Stepwise mutation of a minibinder against NADPH-dependent 7-cyano-7-deazaguanine reductase

The target was NADPH-dependent 7-cyano-7-deazaguanine reductase.

Target sequence: MKGQAGEILEAFENPRPGRRYTIEFTCREFTSLCPLTGQPDFATIVIRYVPSGKCVELKSLKHYFRSFRDTGAFFEEVTNRILDDLVTVCAPLEMAVIGRFNVRGGIEHEITAKYDCERDT

Starting minibinder sequence: GIENLSKDEIAVLLKLLKYYDTDEEIPLVVIIENLKTGYSYEFSYYNIDETFKEVVEEYGEEFKEEIEEVIEEHPDLRKYY

Predicted starting complex, target first:
Amino acid sequence: MKGQAGEILEAFENPRPGRRYTIEFTCREFTSLCPLTGQPDFATIVIRYVPSGKCVELKSLKHYFRSFRDTGAFFEEVTNRILDDLVTVCAPLEMAVIGRFNVRGGIEHEITAKYDCERDT
Amino acid sequence: GIENLSKDEIAVLLKLLKYYDTDEEIPLVVIIENLKTGYSYEFSYYNIDETFKEVVEEYGEEFKEEIEEVIEEHPDLRKYY
Repeated sequence: MKGQAGEILEAFENPRPGRRYTIEFTCREFTSLCPLTGQPDFATIVIRYVPSGKCVELKSLKHYFRSFRDTGAFFEEVTNRILDDLVTVCAPLEMAVIGRFNVRGGIEHEITAKYDCERDT
Repeated sequence: GIENLSKDEIAVLLKLLKYYDTDEEIPLVVIIENLKTGYSYEFSYYNIDETFKEVVEEYGEEFKEEIEEVIEEHPDLRKYY
């Protein structure tokens, strides 16, 4: 059921589709489950994108992030799934999703997934 | 302040405000960046009222329709308009 959480995401029409500007969202309290232990993993998720025809709708984005509370997934899987789902809903010119996961020992684990419409389509 | 955003970015900001969920459980920080000047504007749950108030003060006549759409979704914000 890859992308089932993505059905929560909505978009609205970009009011200025011919302009290049960046929108960034930061979610500081992202939580998913470690697939090996069942324990919560905590992360900051940053999404930065240049919209084309559609923008990500913020209420749906919050519900989308909330849906991961019961999802067991590795950090790389979470970050790439978020990118794939967002690209599907809004088809941006460019997008990066950065997952910053805290691990024991004080080492942050950072995963970056990127999309560029001219390179990846 | 918002006076450093272009009018195009103000139109986008108003749409982002319209769809901003005020539920504190997962607070989102939103940044809009003008790619020409590098100026960025940040808002979140904690300053959404002040962000809206600034837009109304600076652009209230020009963006009347967009502002009404935000108030339709967030009736408490009418007090600033």

All structures and changes in binding described here were computed predictions, not measurements.

The first step, L35P+K36E, raised predicted affinity. In this binder loop, P35 kept the leucine's contacts with target R20 and Y21 and added target R19. E36 grazed that arginine, whereas K36 had made no lasting contact. An acid probably suited these basic surroundings better than lysine, although neither mutation was tested alone. Both entered the parent sequence.

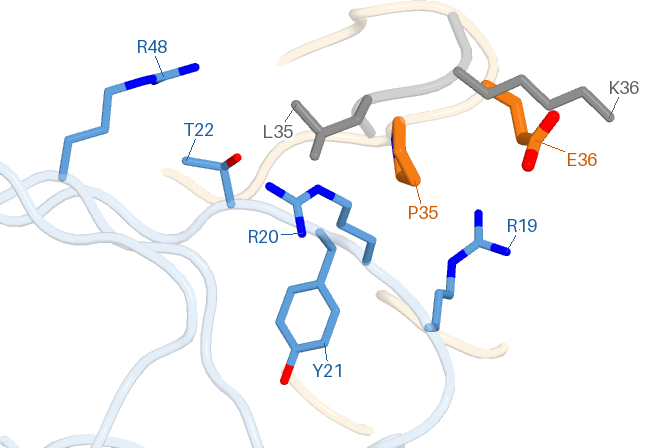
L35P+K36E near target R19, R20 and Y21, with old side chains in gray, new ones in orange and target residues in blue. Only one of the repeated predictions is pictured each time, with dashes for its possible hydrogen bonds; the description keeps to bonds found in a majority of the models.

I26V+E33F was predicted to bind far worse and was discarded. Shortening the binder's loop residue I26 removed most of its packing against target K62 and R66. On the binder's first strand, F33 retained the backbone hydrogen bond to target T22 but lost the glutamate's salt bridge to target R48. Either loss could have contributed.

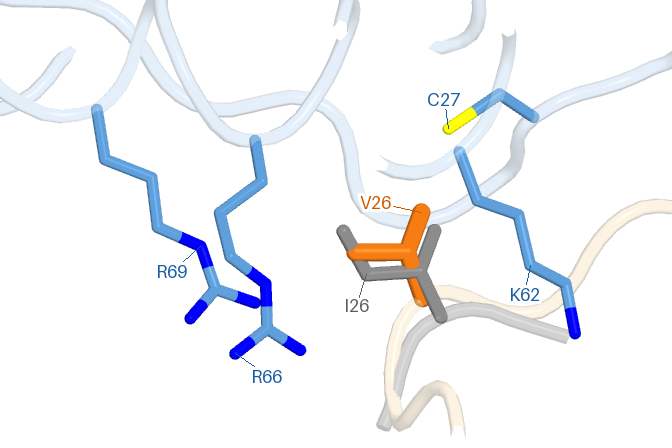
I26V beside target K62, R66 and R69.

With D8E+K15E, predicted affinity fell sharply, so the parent sequence stood. In the binder's first helix, E8 still lay against target R16 and R19 but formed neither of the aspartate's salt bridges, suggesting that side-chain length mattered as well as charge. E15 kept contact with target F12 and lost target P15.

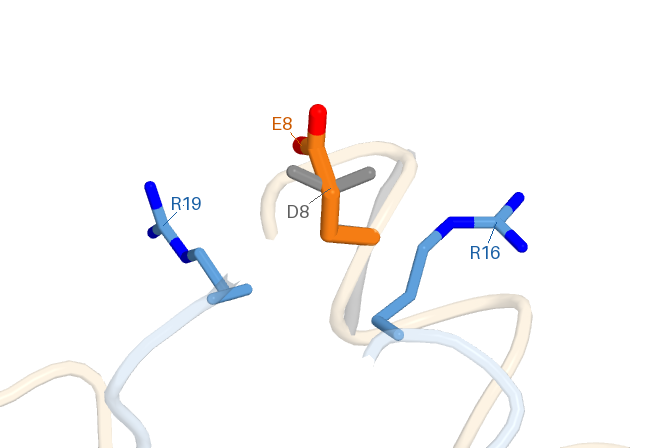
D8E with target R16 and R19.

D21N+F63V was expected to hurt binding and was not kept. In the loop after the first helix, N21 stayed against target K59 but exchanged packing with target K62 for a backbone hydrogen bond. Removing a negative charge beside these lysines may have been costly. Binder V63 also lost the phenylalanine's marginal contact with target R16.

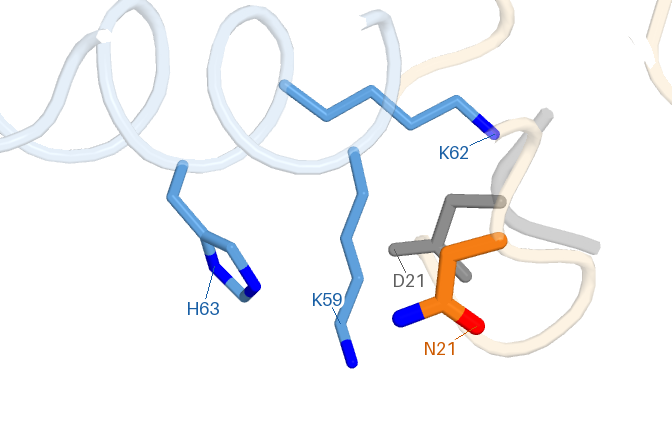
D21N near target K59, K62 and H63.

The model rated Y19L+V29K less likely to bind, and the pair was dropped. The binder shifted on the target. L19 touched target F12 and P15 but lacked the tyrosine's contact with target E57 and backbone hydrogen bond to target K59. Binder K29 formed a salt bridge with target E24, and its backbone pairing moved there from target T26, suggesting that the strand had slipped out of register.

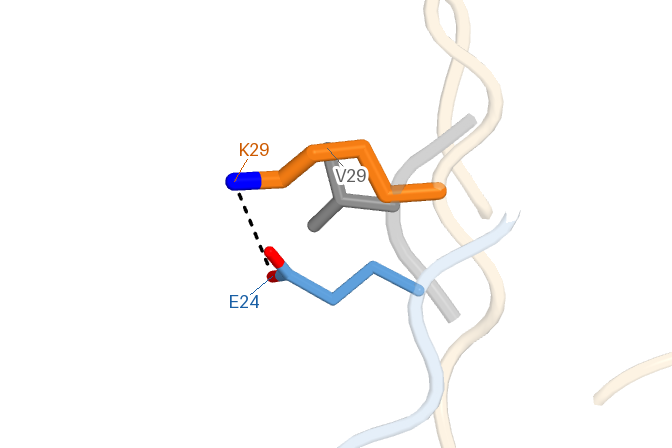
V29K and target E24, with the old binder overlaid on the new pose.

Predicted affinity dropped steeply for L16V+F63Y, which was set aside. The binder's helical L16 had reached a hydrophobic patch of target F12, I23 and L58, whereas V16 reached only target L58. Y63, like the phenylalanine, merely brushed target R16, so poorer filling of the patch seemed the likelier cause.

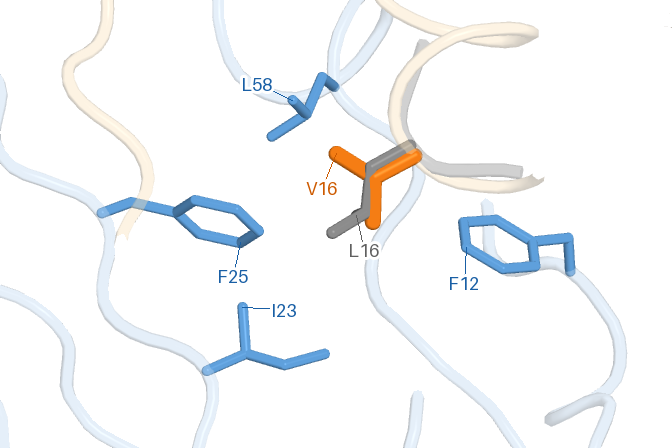
L16V among target F12, I23, F25 and L58.

E24P+N34D was predicted to bind better and joined the parent sequence. Binder position 24 only skimmed target K62 before and after, and D34, on the strand, lost a faint contact with target R19. These contacts did not explain the gain. Proline may have stiffened the loop, or aspartate may have complemented the nearby positive charge.

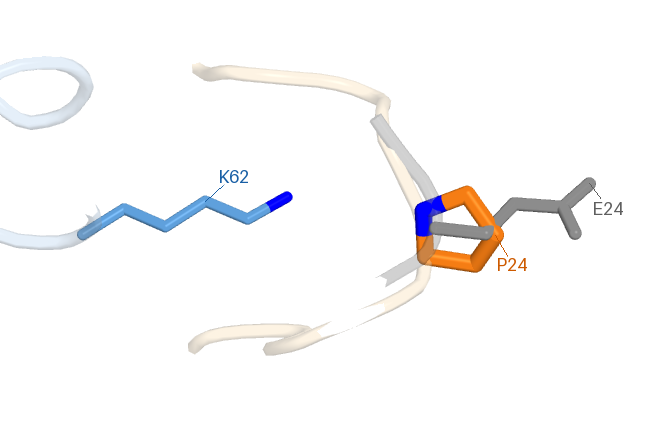
Binder E24P beside target K62.

V30K+F63D was far less likely to bind, by the model, and was rejected. No reliable pose emerged, so the new contacts were unknown. The binder's strand residue V30 had rested against target F25, where a charge would plausibly be hard to bury. F63 had scarcely met the target, although replacing it could have disturbed the binder's own fold.

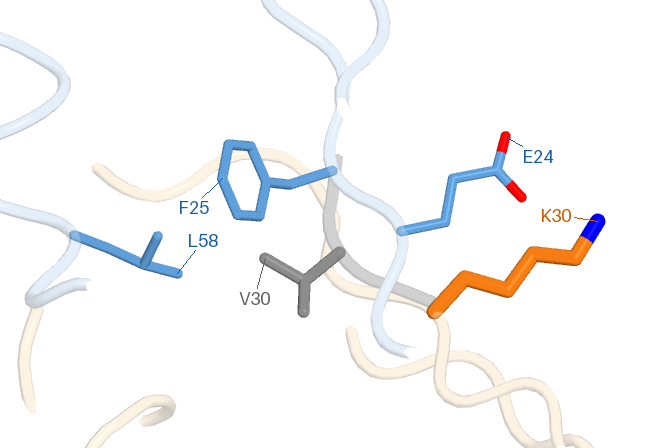
V30K with target E24, F25 and L58.

Y19M+V29S lowered predicted affinity and left the parent sequence unchanged. Binder M19 preserved packing with target F12 and E57 but lost the backbone hydrogen bond to target K59. S29 still paired with target T26. The tyrosine ring may have positioned the helix end better, and serine generally favors strands less than valine does.

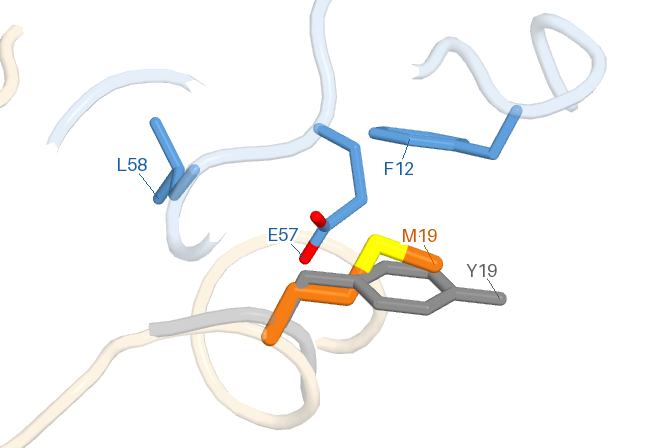
Y19M near target F12, E57 and L58.

Predicted affinity rose with A11P+D23E, and both mutations were carried forward. In the first helix, P11 lay against target P15, whereas alanine had touched target R16. Nearby, binder D8 gained a backbone hydrogen bond to target R16, and E9 gained packing with target R19 and Y21. E23 kept the backbone hydrogen bond to target K62 but lost the salt bridge. A better-seated helix may have outweighed that loss, though the mutations were not separated.

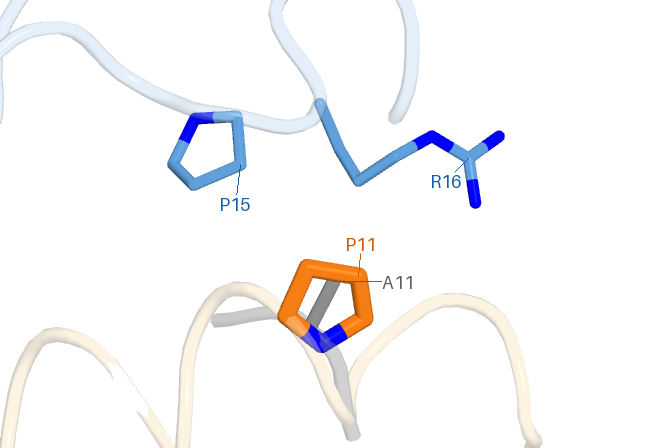
A11P beside target P15 and R16.

The step I26Y+V29N left predicted affinity about the same and was not adopted. Binder Y26 kept contact with target K62 and R66, lost target R69, and added packing against target E29 and F65. Binder N29 maintained backbone pairing with target T26. The loop apparently had room for an aromatic ring, with no net benefit in this combination.

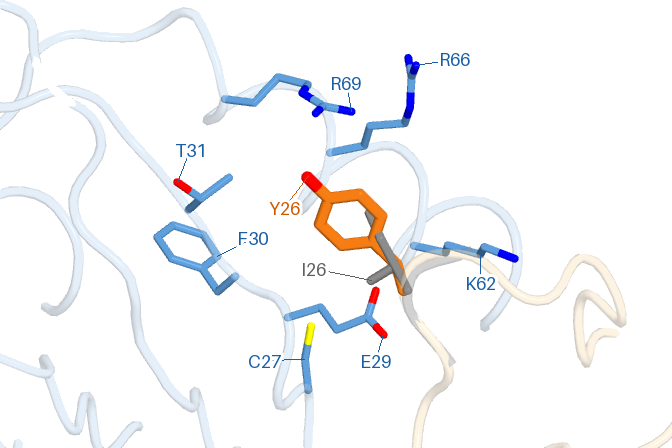
I26Y among target E29, K62, R66 and R69.

L28H+V29T was expected to hurt binding severely and was discarded. The binder's loop residue L28 had nestled against target C27, L61 and F65, but histidine made only glancing contacts with target T26, C27 and K62. Since T29 retained its backbone hydrogen bond, a polar ring fitting poorly into this hydrophobic site was the more plausible explanation.

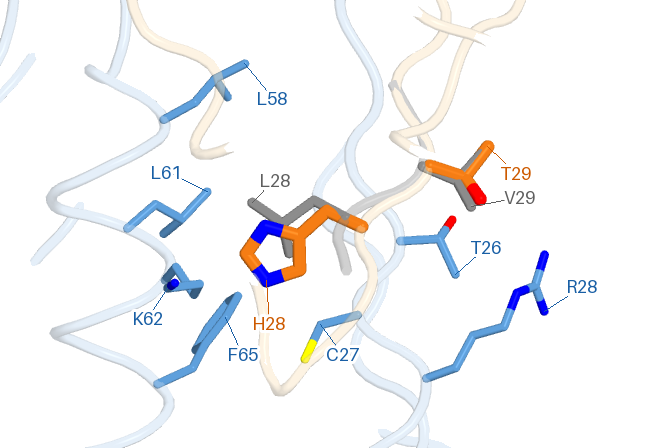
L28H+V29T with target T26, C27, L61, K62 and F65.

The variant carrying Y19N+P35W was predicted to bind worse, and the parent sequence was retained. Binder N19 kept its links to target E57 and K59 but lost target F12. W35 gave up target R19 while gaining hydrogen bonds to target R20 and T22 and packing with target V50. These additions apparently did not offset the losses, which included backbone hydrogen bonds from binder E25 and I26.

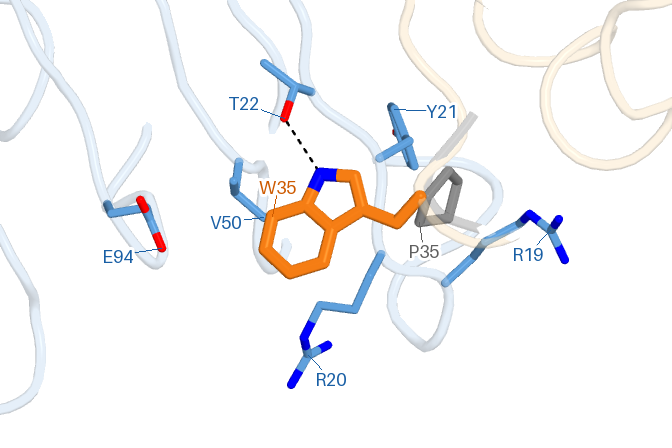
P35W near target R19, R20, Y21, T22 and V50.

Predicted affinity fell with E25Y+E36Y, so neither mutation was kept. Binder E25 had formed salt bridges with target R66 and R69 and a backbone hydrogen bond to target K62, whereas Y25 only grazed target R66. At position 36, packing replaced a salt bridge with target R19. The lost charge pairing in these loops probably accounted for the decline.

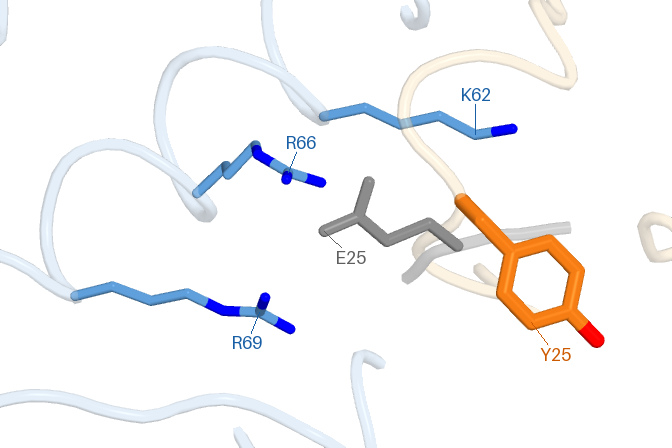
E25Y beside target K62, R66 and R69.

P11E+V29K made binding much less likely in the model and was rejected. Binder E11 added a salt bridge to target R16, but the D8 and E9 contacts that had arrived with A11P+D23E disappeared. K29 stayed paired with target T26 this time, with its positive charge close to target R28. Both altered helix seating and repulsion could have contributed.

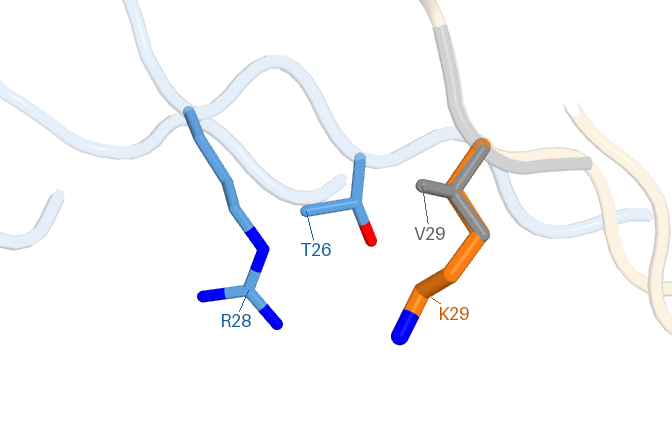
V29K with target T26 and R28.

L16I+I32T caused a large fall in predicted affinity and was dropped. The binder could not be placed with confidence, leaving no new contacts to interpret. L16 had packed against target F12 and L58, while I32 had only skimmed target Y21 and T22. A β-branched residue may have fitted poorly at helical position 16, consistent with the earlier valine, but an effect of I32T could not be excluded.

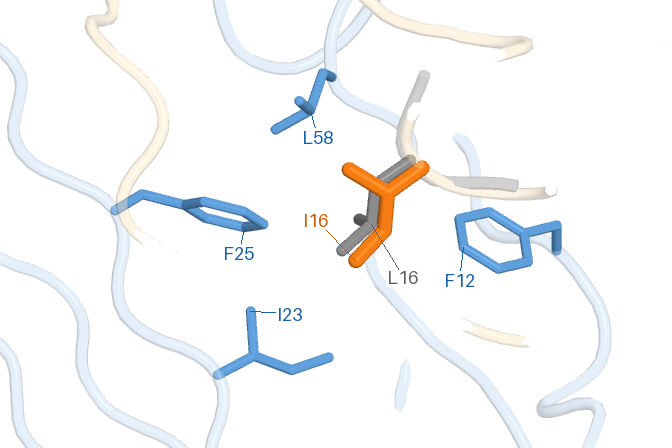
L16I among target F12, I23, F25 and L58.

The best design carried A11P+D23E+E24P+N34D+L35P+K36E. It was predicted to bind far better than the starting minibinder, with a confidently modelled interface.

Final sequence: GIENLSKDEIPVLLKLLKYYDTEPEIPLVVIIEDPETGYSYEFSYYNIDETFKEVVEEYGEEFKEEIEEVIEEHPDLRKYY

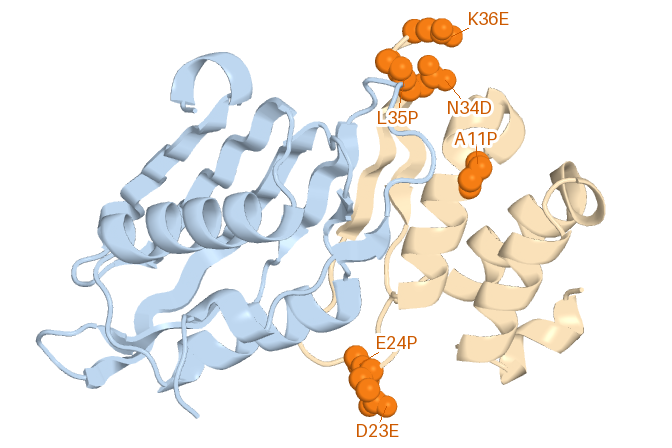
The final complex, with the target in pale blue, the binder in pale orange and side chains differing from the start as orange spheres.

Overall, the predictions favored a hydrophobic center bordered by acids, although paired mutations left each position's preference an inference. The center comprised binder L16 against target F12 and L58, Y19 against target F12 and E57, L28 against target C27, L61 and F65, and V30 against target F25, with a bulky residue at position 26 alongside. Binder positions 29, 31 and 33 paired through their backbones with target T26, E24 and T22. Around them, binder D8, E9, D34 and E36 met target R16 or R19, D21 and E25 met target K62, R66 or R69, and E33 met target R48. Prolines at binder positions 11, 24 and 35 each accompanied a predicted gain. The predictions disfavored variants with β-branching at binder position 16, replacement of Y19, polar side chains at 28 or 30, lysine at 29, a longer acid at 8, or neutral residues in place of the acids facing the target's arginines and lysines.